The starting design is an 80-residue minibinder that lays a strand, a loop and a helix against a DUF306 domain-containing protein from Prevotellaceae.

Target: MKNLSLIIASALAICSCSTPKTIGQATDLNGEWDIVEVNGKVVDTTKTEARPFIGFETSKNNVYGCAGCNNITGTMKLNTSRQTLDLSQVGATMMLCHDMTTEQSVLDALGHVKGYKATGEGRVDLTDNSGKTVLSLQKAK

Starting binder: MIEIEEIKIEDGKITKVRLKDESLEQRADFTFNPNGTLSAEGFVLLSDKDGFLFFKELQSNLKEIFKKIYEKYKDEIEKL

Computed backbone of the complex, before any changes:
Amino acid sequence: MKNLSLIIASALAICSCSTPKTIGQATDLNGEWDIVEVNGKVVDTTKTEARPFIGFETSKNNVYGCAGCNNITGTMKLNTSRQTLDLSQVGATMMLCHDMTTEQSVLDALGHVKGYKATGEGRVDLTDNSGKTVLSLQKAK
Amino acid sequence: MIEIEEIKIEDGKITKVRLKDESLEQRADFTFNPNGTLSAEGFVLLSDKDGFLFFKELQSNLKEIFKKIYEKYKDEIEKL
Repeated sequence: MKNLSLIIASALAICSCSTPKTIGQATDLNGEWDIVEVNGKVVDTTKTEARPFIGFETSKNNVYGCAGCNNITGTMKLNTSRQTLDLSQVGATMMLCHDMTTEQSVLDALGHVKGYKATGEGRVDLTDNSGKTVLSLQKAK
Repeated sequence: MIEIEEIKIEDGKITKVRLKDESLEQRADFTFNPNGTLSAEGFVLLSDKDGFLFFKELQSNLKEIFKKIYEKYKDEIEKL
């Protein structure tokens, strides 16, 4: 009695789902960025003592810039894989200028930043812990 | 609540003011700059909760603070 039937049924269902690769340009935070919106409101630079901007030196985790009246400076925690950004160790100088409305909004928004995302050519949004945009940035020329 | 703790007026001009918030246990001395801005020495971190709340409160109430100073000391200061 010889029953030598070994049936090996290999069913390889290879479902090849092509995932479109998004070419992420301008997700490099390095450099200087104009602050153009705060919580969805356009910044009116005619009402600030100085141009609101934020600069990132990503090789050193340094942050610098101006909130409208006061200079900002400090260090960041940046994770480019997760696109997370922590600005809690950034601080501001203590000047009180004639119109602090824009600066107050900028500094408050900076305190809520937890991440970032590209939103277009030369555009980056800084986002809170829920992914809501708190600052919109435009690459400075 | 922001209060005026001290003020220095020299030759009819305000030169310094100490502002405080008792509930935050914060105070700062401000020098009046020639361009009408105020500056204090120091730096406030975004993570310094009470210091930053105090600074935000000063920013939000700056017009009211100036109004209080002007109304209280108008006989000692020149018109701006």

Binder Leu38, Ala40, Val44 and Leu46 form backbone hydrogen bonds along the target's Val90–Leu96 stretch, while the binder's helix covers target Leu96 and Met100–Asp108. All structures and binding changes here are computed, not measured. Each candidate is compared with the baseline, the best design so far.

Binder loop residue Phe43 touches target Thr73 and Gly91–Thr93. Is F43I predicted to gain or lose affinity? It gains, and becomes the baseline. Isoleucine gives up Thr73, while binder Ala40 now meets target Met94. A smaller side chain may let the loop settle better.

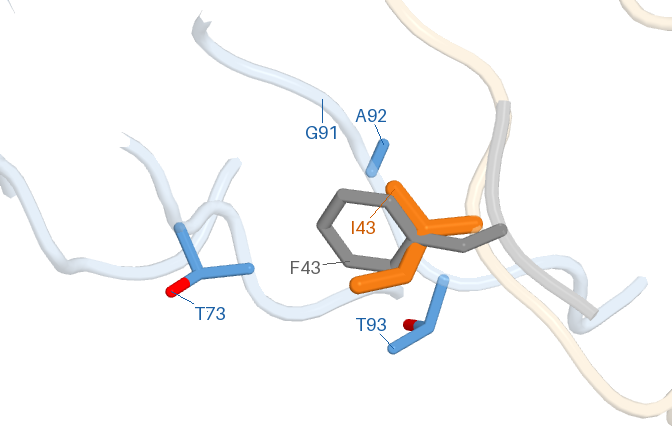
F43I, with the old side chain gray, the new one orange, and target Thr73 and Gly91–Thr93 blue. Each close-up shows one of several predicted models, with close polar atoms joined by dashes; some don't hold up in repeat predictions, and the text doesn't count them.

Binder helix residue Lys56 has a salt bridge to target Asp108 and a backbone hydrogen bond to Gln104. Is K56R a stronger binder in the model? No, weaker. Arginine keeps the bridge but loses the hydrogen bond, suggesting that positive charge alone is not enough.

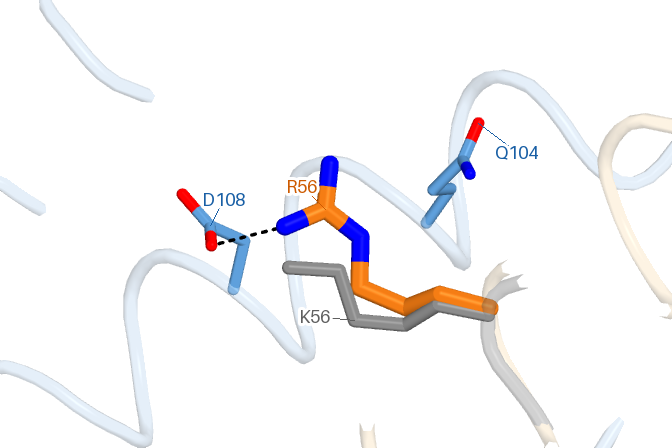
K56R beside target Gln104 and Asp108.

Binder strand residue Leu38 contacts target Leu96 through backbone and side chain; loop residue Glu41 grazes Met94. Is L38D+E41M predicted to harm or help? It harms greatly, leaving no reliable placement. A charge against greasy Leu96 is the likelier cause, though neither edit is tried alone.

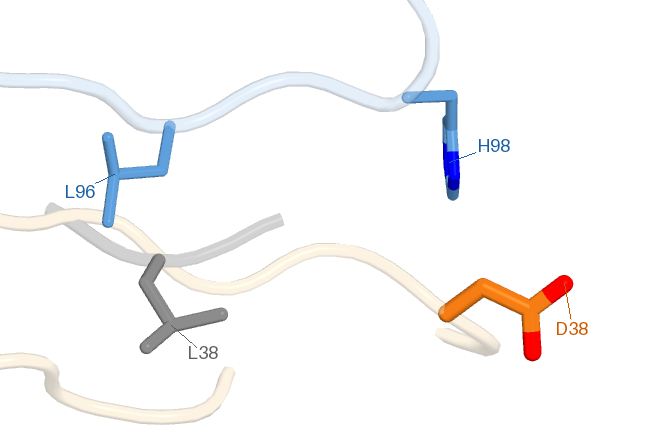
L38D overlaid on the baseline pose, near target Leu96 and His98.

Binder Leu45 only skims target Ser88–Gly91, and Ser47 touches Ser88 and hydrogen-bonds to its backbone. If we swap in L45F+S47G, does the modelled hold change? Yes, it improves, and both edits are kept. Phe45 covers target Gln89–Gly91, Gly47 bonds backbone to backbone with Ser88, and binder Leu46 reaches Leu87. A broad ring and a flexible glycine may help the loop lie flat.

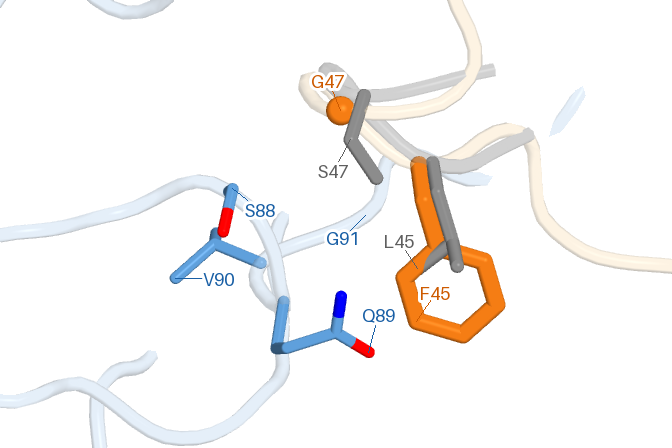
L45F+S47G along target Ser88–Gly91.

Binder Ile43 rests on target Gly91 and Ala92, and helix residue Phe55 on Met94, Leu96 and Leu107. After I43F+F55L, does predicted binding go down? Yes, sharply. Phe43 regains its reach, but Leu55 makes only glancing contact. Leucine probably underfills this hydrophobic patch, and undoing F43I may add to the cost.

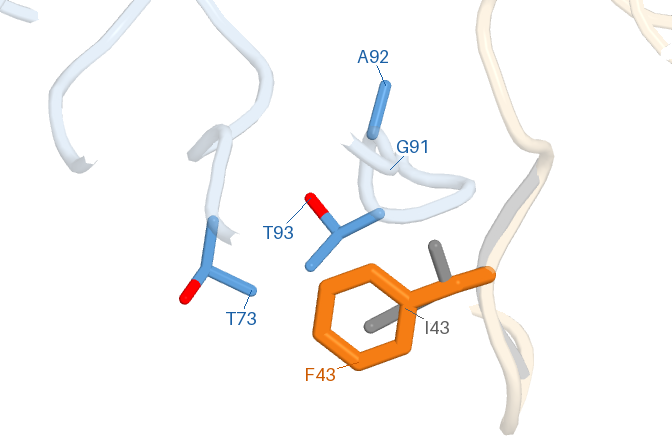
I43F against target Thr73 and Gly91–Thr93.

Binder strand residue Ser39 lies against target Met95. Does S39T gain or lose computed affinity? It loses. Threonine only brushes Met94 and Met95, so its extra methyl seems to add no useful packing.

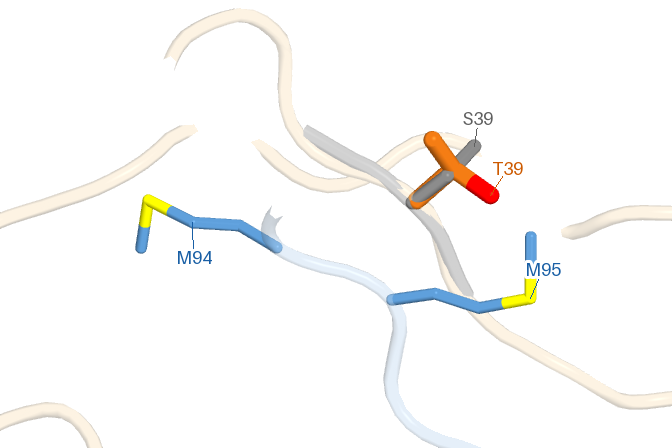
S39T near target Met94 and Met95.

Binder strand residue Phe30 touches target Leu96, which Phe55 also contacts along with Met94 and Leu107. Is F30L+F55K expected to bind more strongly? No, far more weakly, with no dependable pose. Removing both rings and introducing a charge probably disrupts this nonpolar cluster.

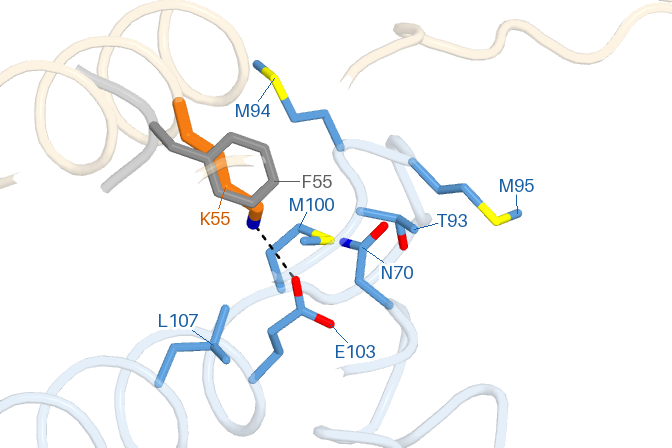
F55K among target residues including Met94, Glu103 and Leu107.

Binder Ile43 covers target Gly91 and Ala92, while the Leu46 side chain meets Leu87, Val90 and Leu110. Is I43K+L46A harmful or helpful in the model? Very harmful, and the binder's position becomes uncertain. Alanine is probably too short for those nonpolar neighbours, and lysine may also fit poorly.

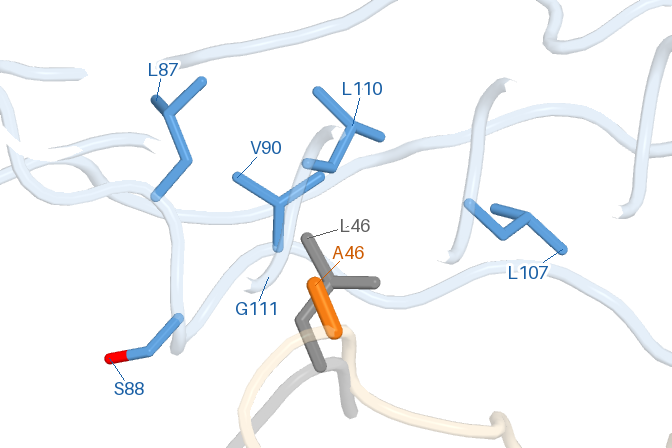
L46A near target Leu87, Val90 and Leu110.

Binder strand residue Ile14 has no lasting contact with the target. Does I14V change the predicted hold? Not really, so the baseline stays. Valine also sits off the interface, where a small trim apparently matters little.

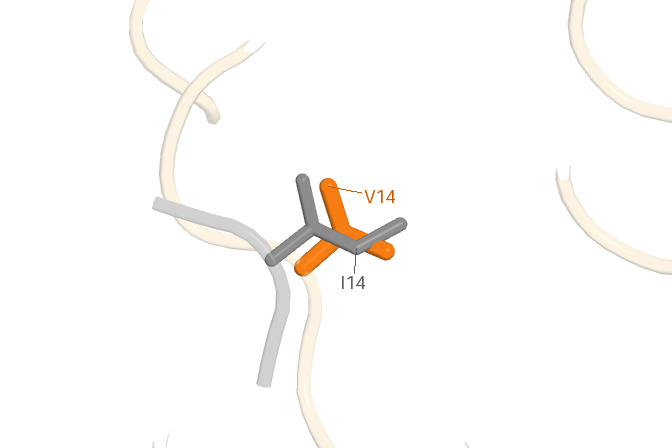
I14V, with no target residue close enough to draw.

Binder Phe45 spans target Gln89–Gly91, and Leu46 meets Leu87, Val90 and Leu110. Does computed binding fall after F45Y+L46M? No, it stays level, and the pair is not kept. Tyrosine keeps the ring's contacts, and methionine loses only Leu87. Similar size and character probably preserve the fit.

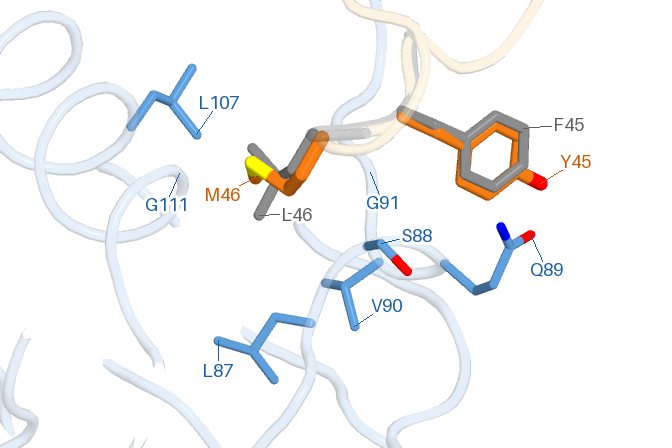
F45Y+L46M along target Leu87–Gly91.

Binder Ala40 bonds to the backbone of target Met94, and Phe55 touches Met94, Leu96 and Leu107. Does A40S+F55M gain or lose predicted affinity? It loses heavily. Ser40 lacks the backbone bond, and Met55 keeps only Met94. Either edit could be responsible, but a flexible chain seems a poor substitute for the ring.

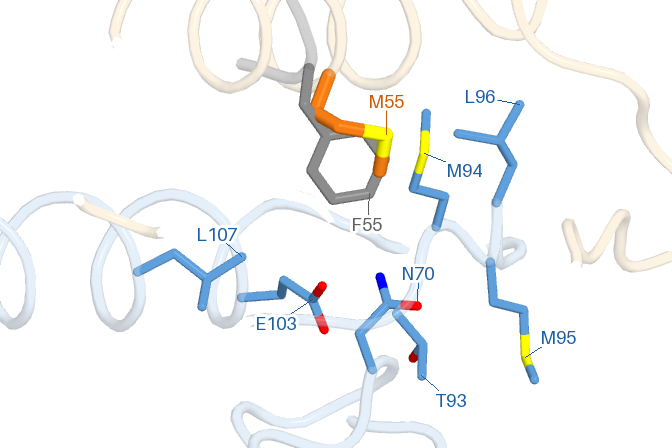
F55M near target Met94, Leu96 and Leu107.

Binder Ile43 sits on target Gly91 and Ala92, and Gly47 bonds to Ser88's backbone. Is I43F+G47S modelled as a stronger binder? No, much weaker. Both restored residues recover their original contacts, but binder Ala40 loses its backbone bond and Val44 its packing against target Ala92 and Met94. The added bulk may shift the loop.

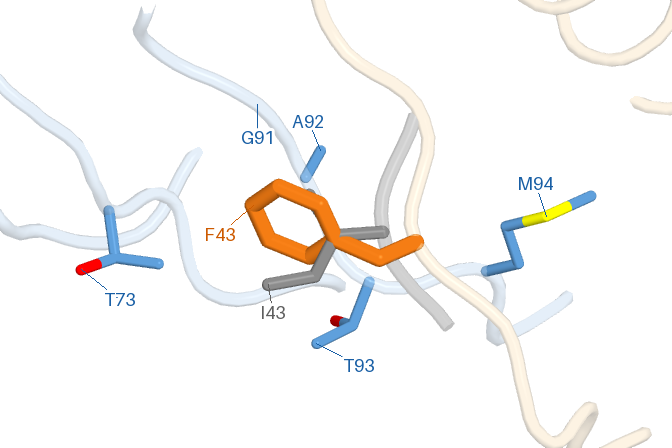
I43F beside target Thr73 and Gly91–Met94.

Binder strand residue Thr37 touches target Cys97, and helix residue Phe52 meets Leu107 and Asp108. Should T37L+F52N harm or help? It is predicted to harm considerably. Leu37 keeps Cys97, but Asn52 loses touch with the target, and binder Asn35 no longer bonds to His98. Losing the ring over Leu107 is a plausible cause.

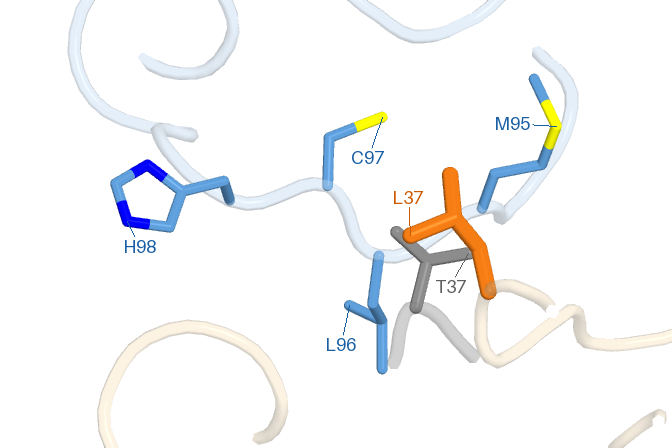
T37L near target Met95–His98.

Binder Glu41 grazes target Met94, while Lys56 touches Asp108 and forms a salt bridge with it. With E41D+K56L, does the computed hold differ? Yes, it improves, and this becomes the baseline. Asp41 remains peripheral, whereas Leu56 lies against Leu107 and Asp108, and binder Phe52 reaches Gly111. Nonpolar packing may outweigh the lost bridge, though the edits are not separated.

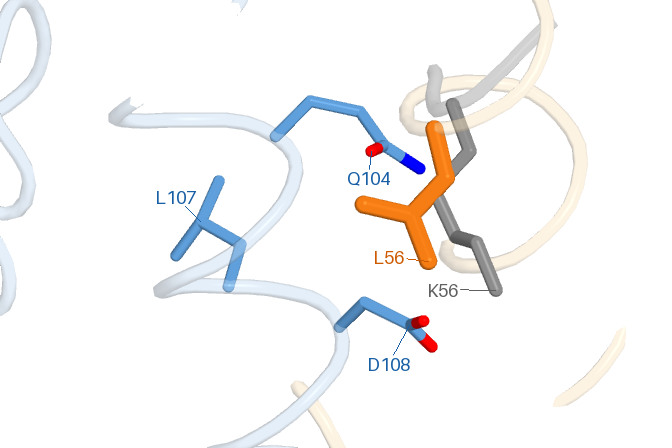
K56L beside target Gln104, Leu107 and Asp108.

Binder Phe45 covers target Gln89–Gly91; helix residue Gln59 touches Met100 and Gln104 and hydrogen-bonds to Glu103. Does predicted binding drop with F45W+Q59R? Yes, steeply, and no convincing pose emerges. Both replacements are larger, so crowding could outweigh any attraction between arginine and Glu103.

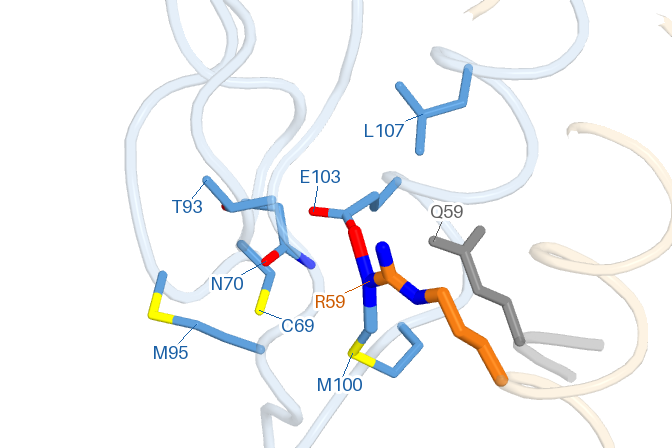
Q59R among target residues including Met95, Met100 and Glu103.

Binder Phe52 meets target Leu107 and Gly111, while Gln59 sits among Met100, Glu103 and Gln104. Does F52Y+Q59Y gain or lose modelled affinity? It loses a great deal, and cannot be placed reliably. A rigid ring may not fit glutamine's space, although the new hydroxyl at 52 could also interfere.

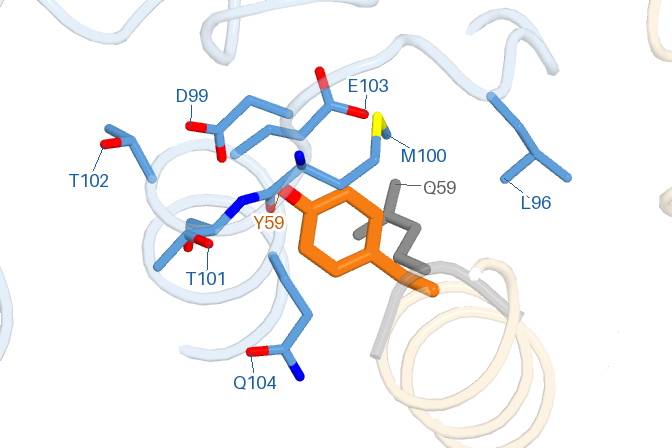
Q59Y overlaid on the baseline pose, near target Met100, Glu103 and Gln104.

Binder Ala40 and Val44 bond to the backbones of target Met94 and Ala92 respectively, and Val44 also touches Met94. Is A40S+V44T predicted to be stronger? No, far weaker, with no trustworthy pose. Hydroxyls may suit the methionine's surroundings poorly or compete with the backbone bonds.

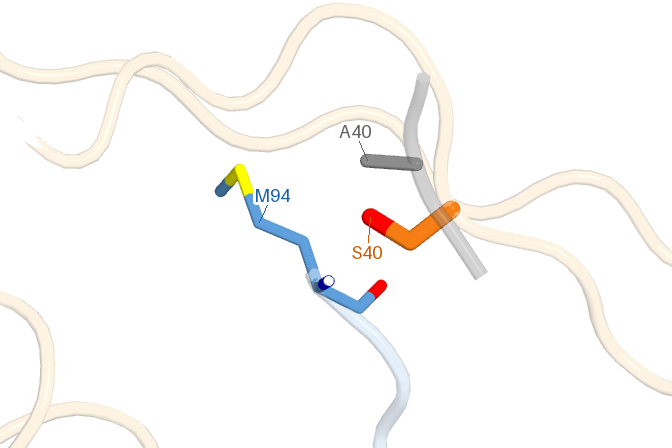
A40S overlaid on the baseline pose, beside target Met94.

Binder Ser39 now only brushes target Met94 and Met95, and helix residue Lys74 makes no lasting target contact. Is S39T+K74L computed to harm or help? It helps, and both edits are kept. The new residues remain just as peripheral, although binder Phe30 gains Met94. The contacts explain little here: S39T alone hurt an earlier baseline, so K74L or the changed surroundings may account for the gain.

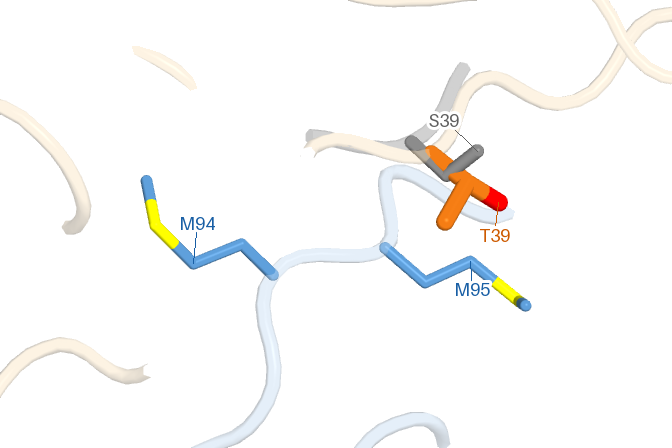
S39T next to target Met94 and Met95.

This candidate is the best overall, carrying S39T+E41D+F43I+L45F+S47G+K56L+K74L, and is predicted to bind far better than the start.

Final binder: MIEIEEIKIEDGKITKVRLKDESLEQRADFTFNPNGTLTADGIVFLGDKDGFLFFLELQSNLKEIFKKIYEKYLDEIEKL

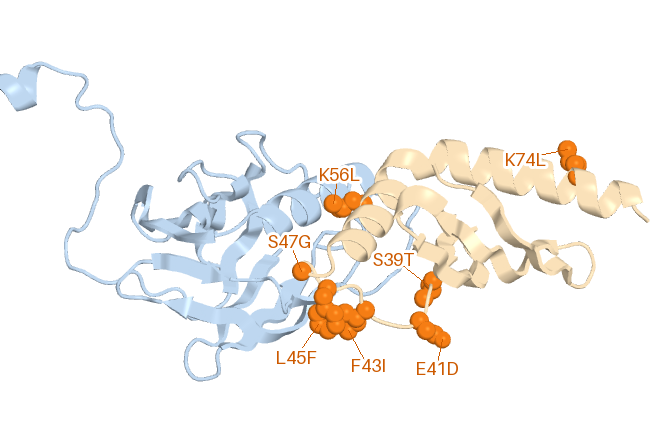
The final complex, with the target pale blue, the binder pale orange and the changed side chains as orange spheres.

The predictions favor a binder that pairs its backbone with the target's Ser88–Leu96 stretch through positions 38, 40, 44, 46 and 47, and covers the nearby nonpolar surface. Binder Phe30, Leu38, Phe55, Leu58 and Leu62 surround target Met94 and Leu96, while Phe52, Phe55 and Leu56 cover Leu107. The loop does best with alanine at 40, isoleucine at 43, valine at 44 and glycine at 47, plus phenylalanine at 45 and leucine at 46, where tyrosine and methionine are tolerated together. Gln59 supplies a compact polar partner for target Glu103.

The predictions disfavor charge at 38, 43 or 55, arginine at 56, smaller side chains at 46, 52 or 55, hydroxyls at 40 and 44, and extra bulk at 59. Most of these warnings come from paired edits, so each position's share remains uncertain.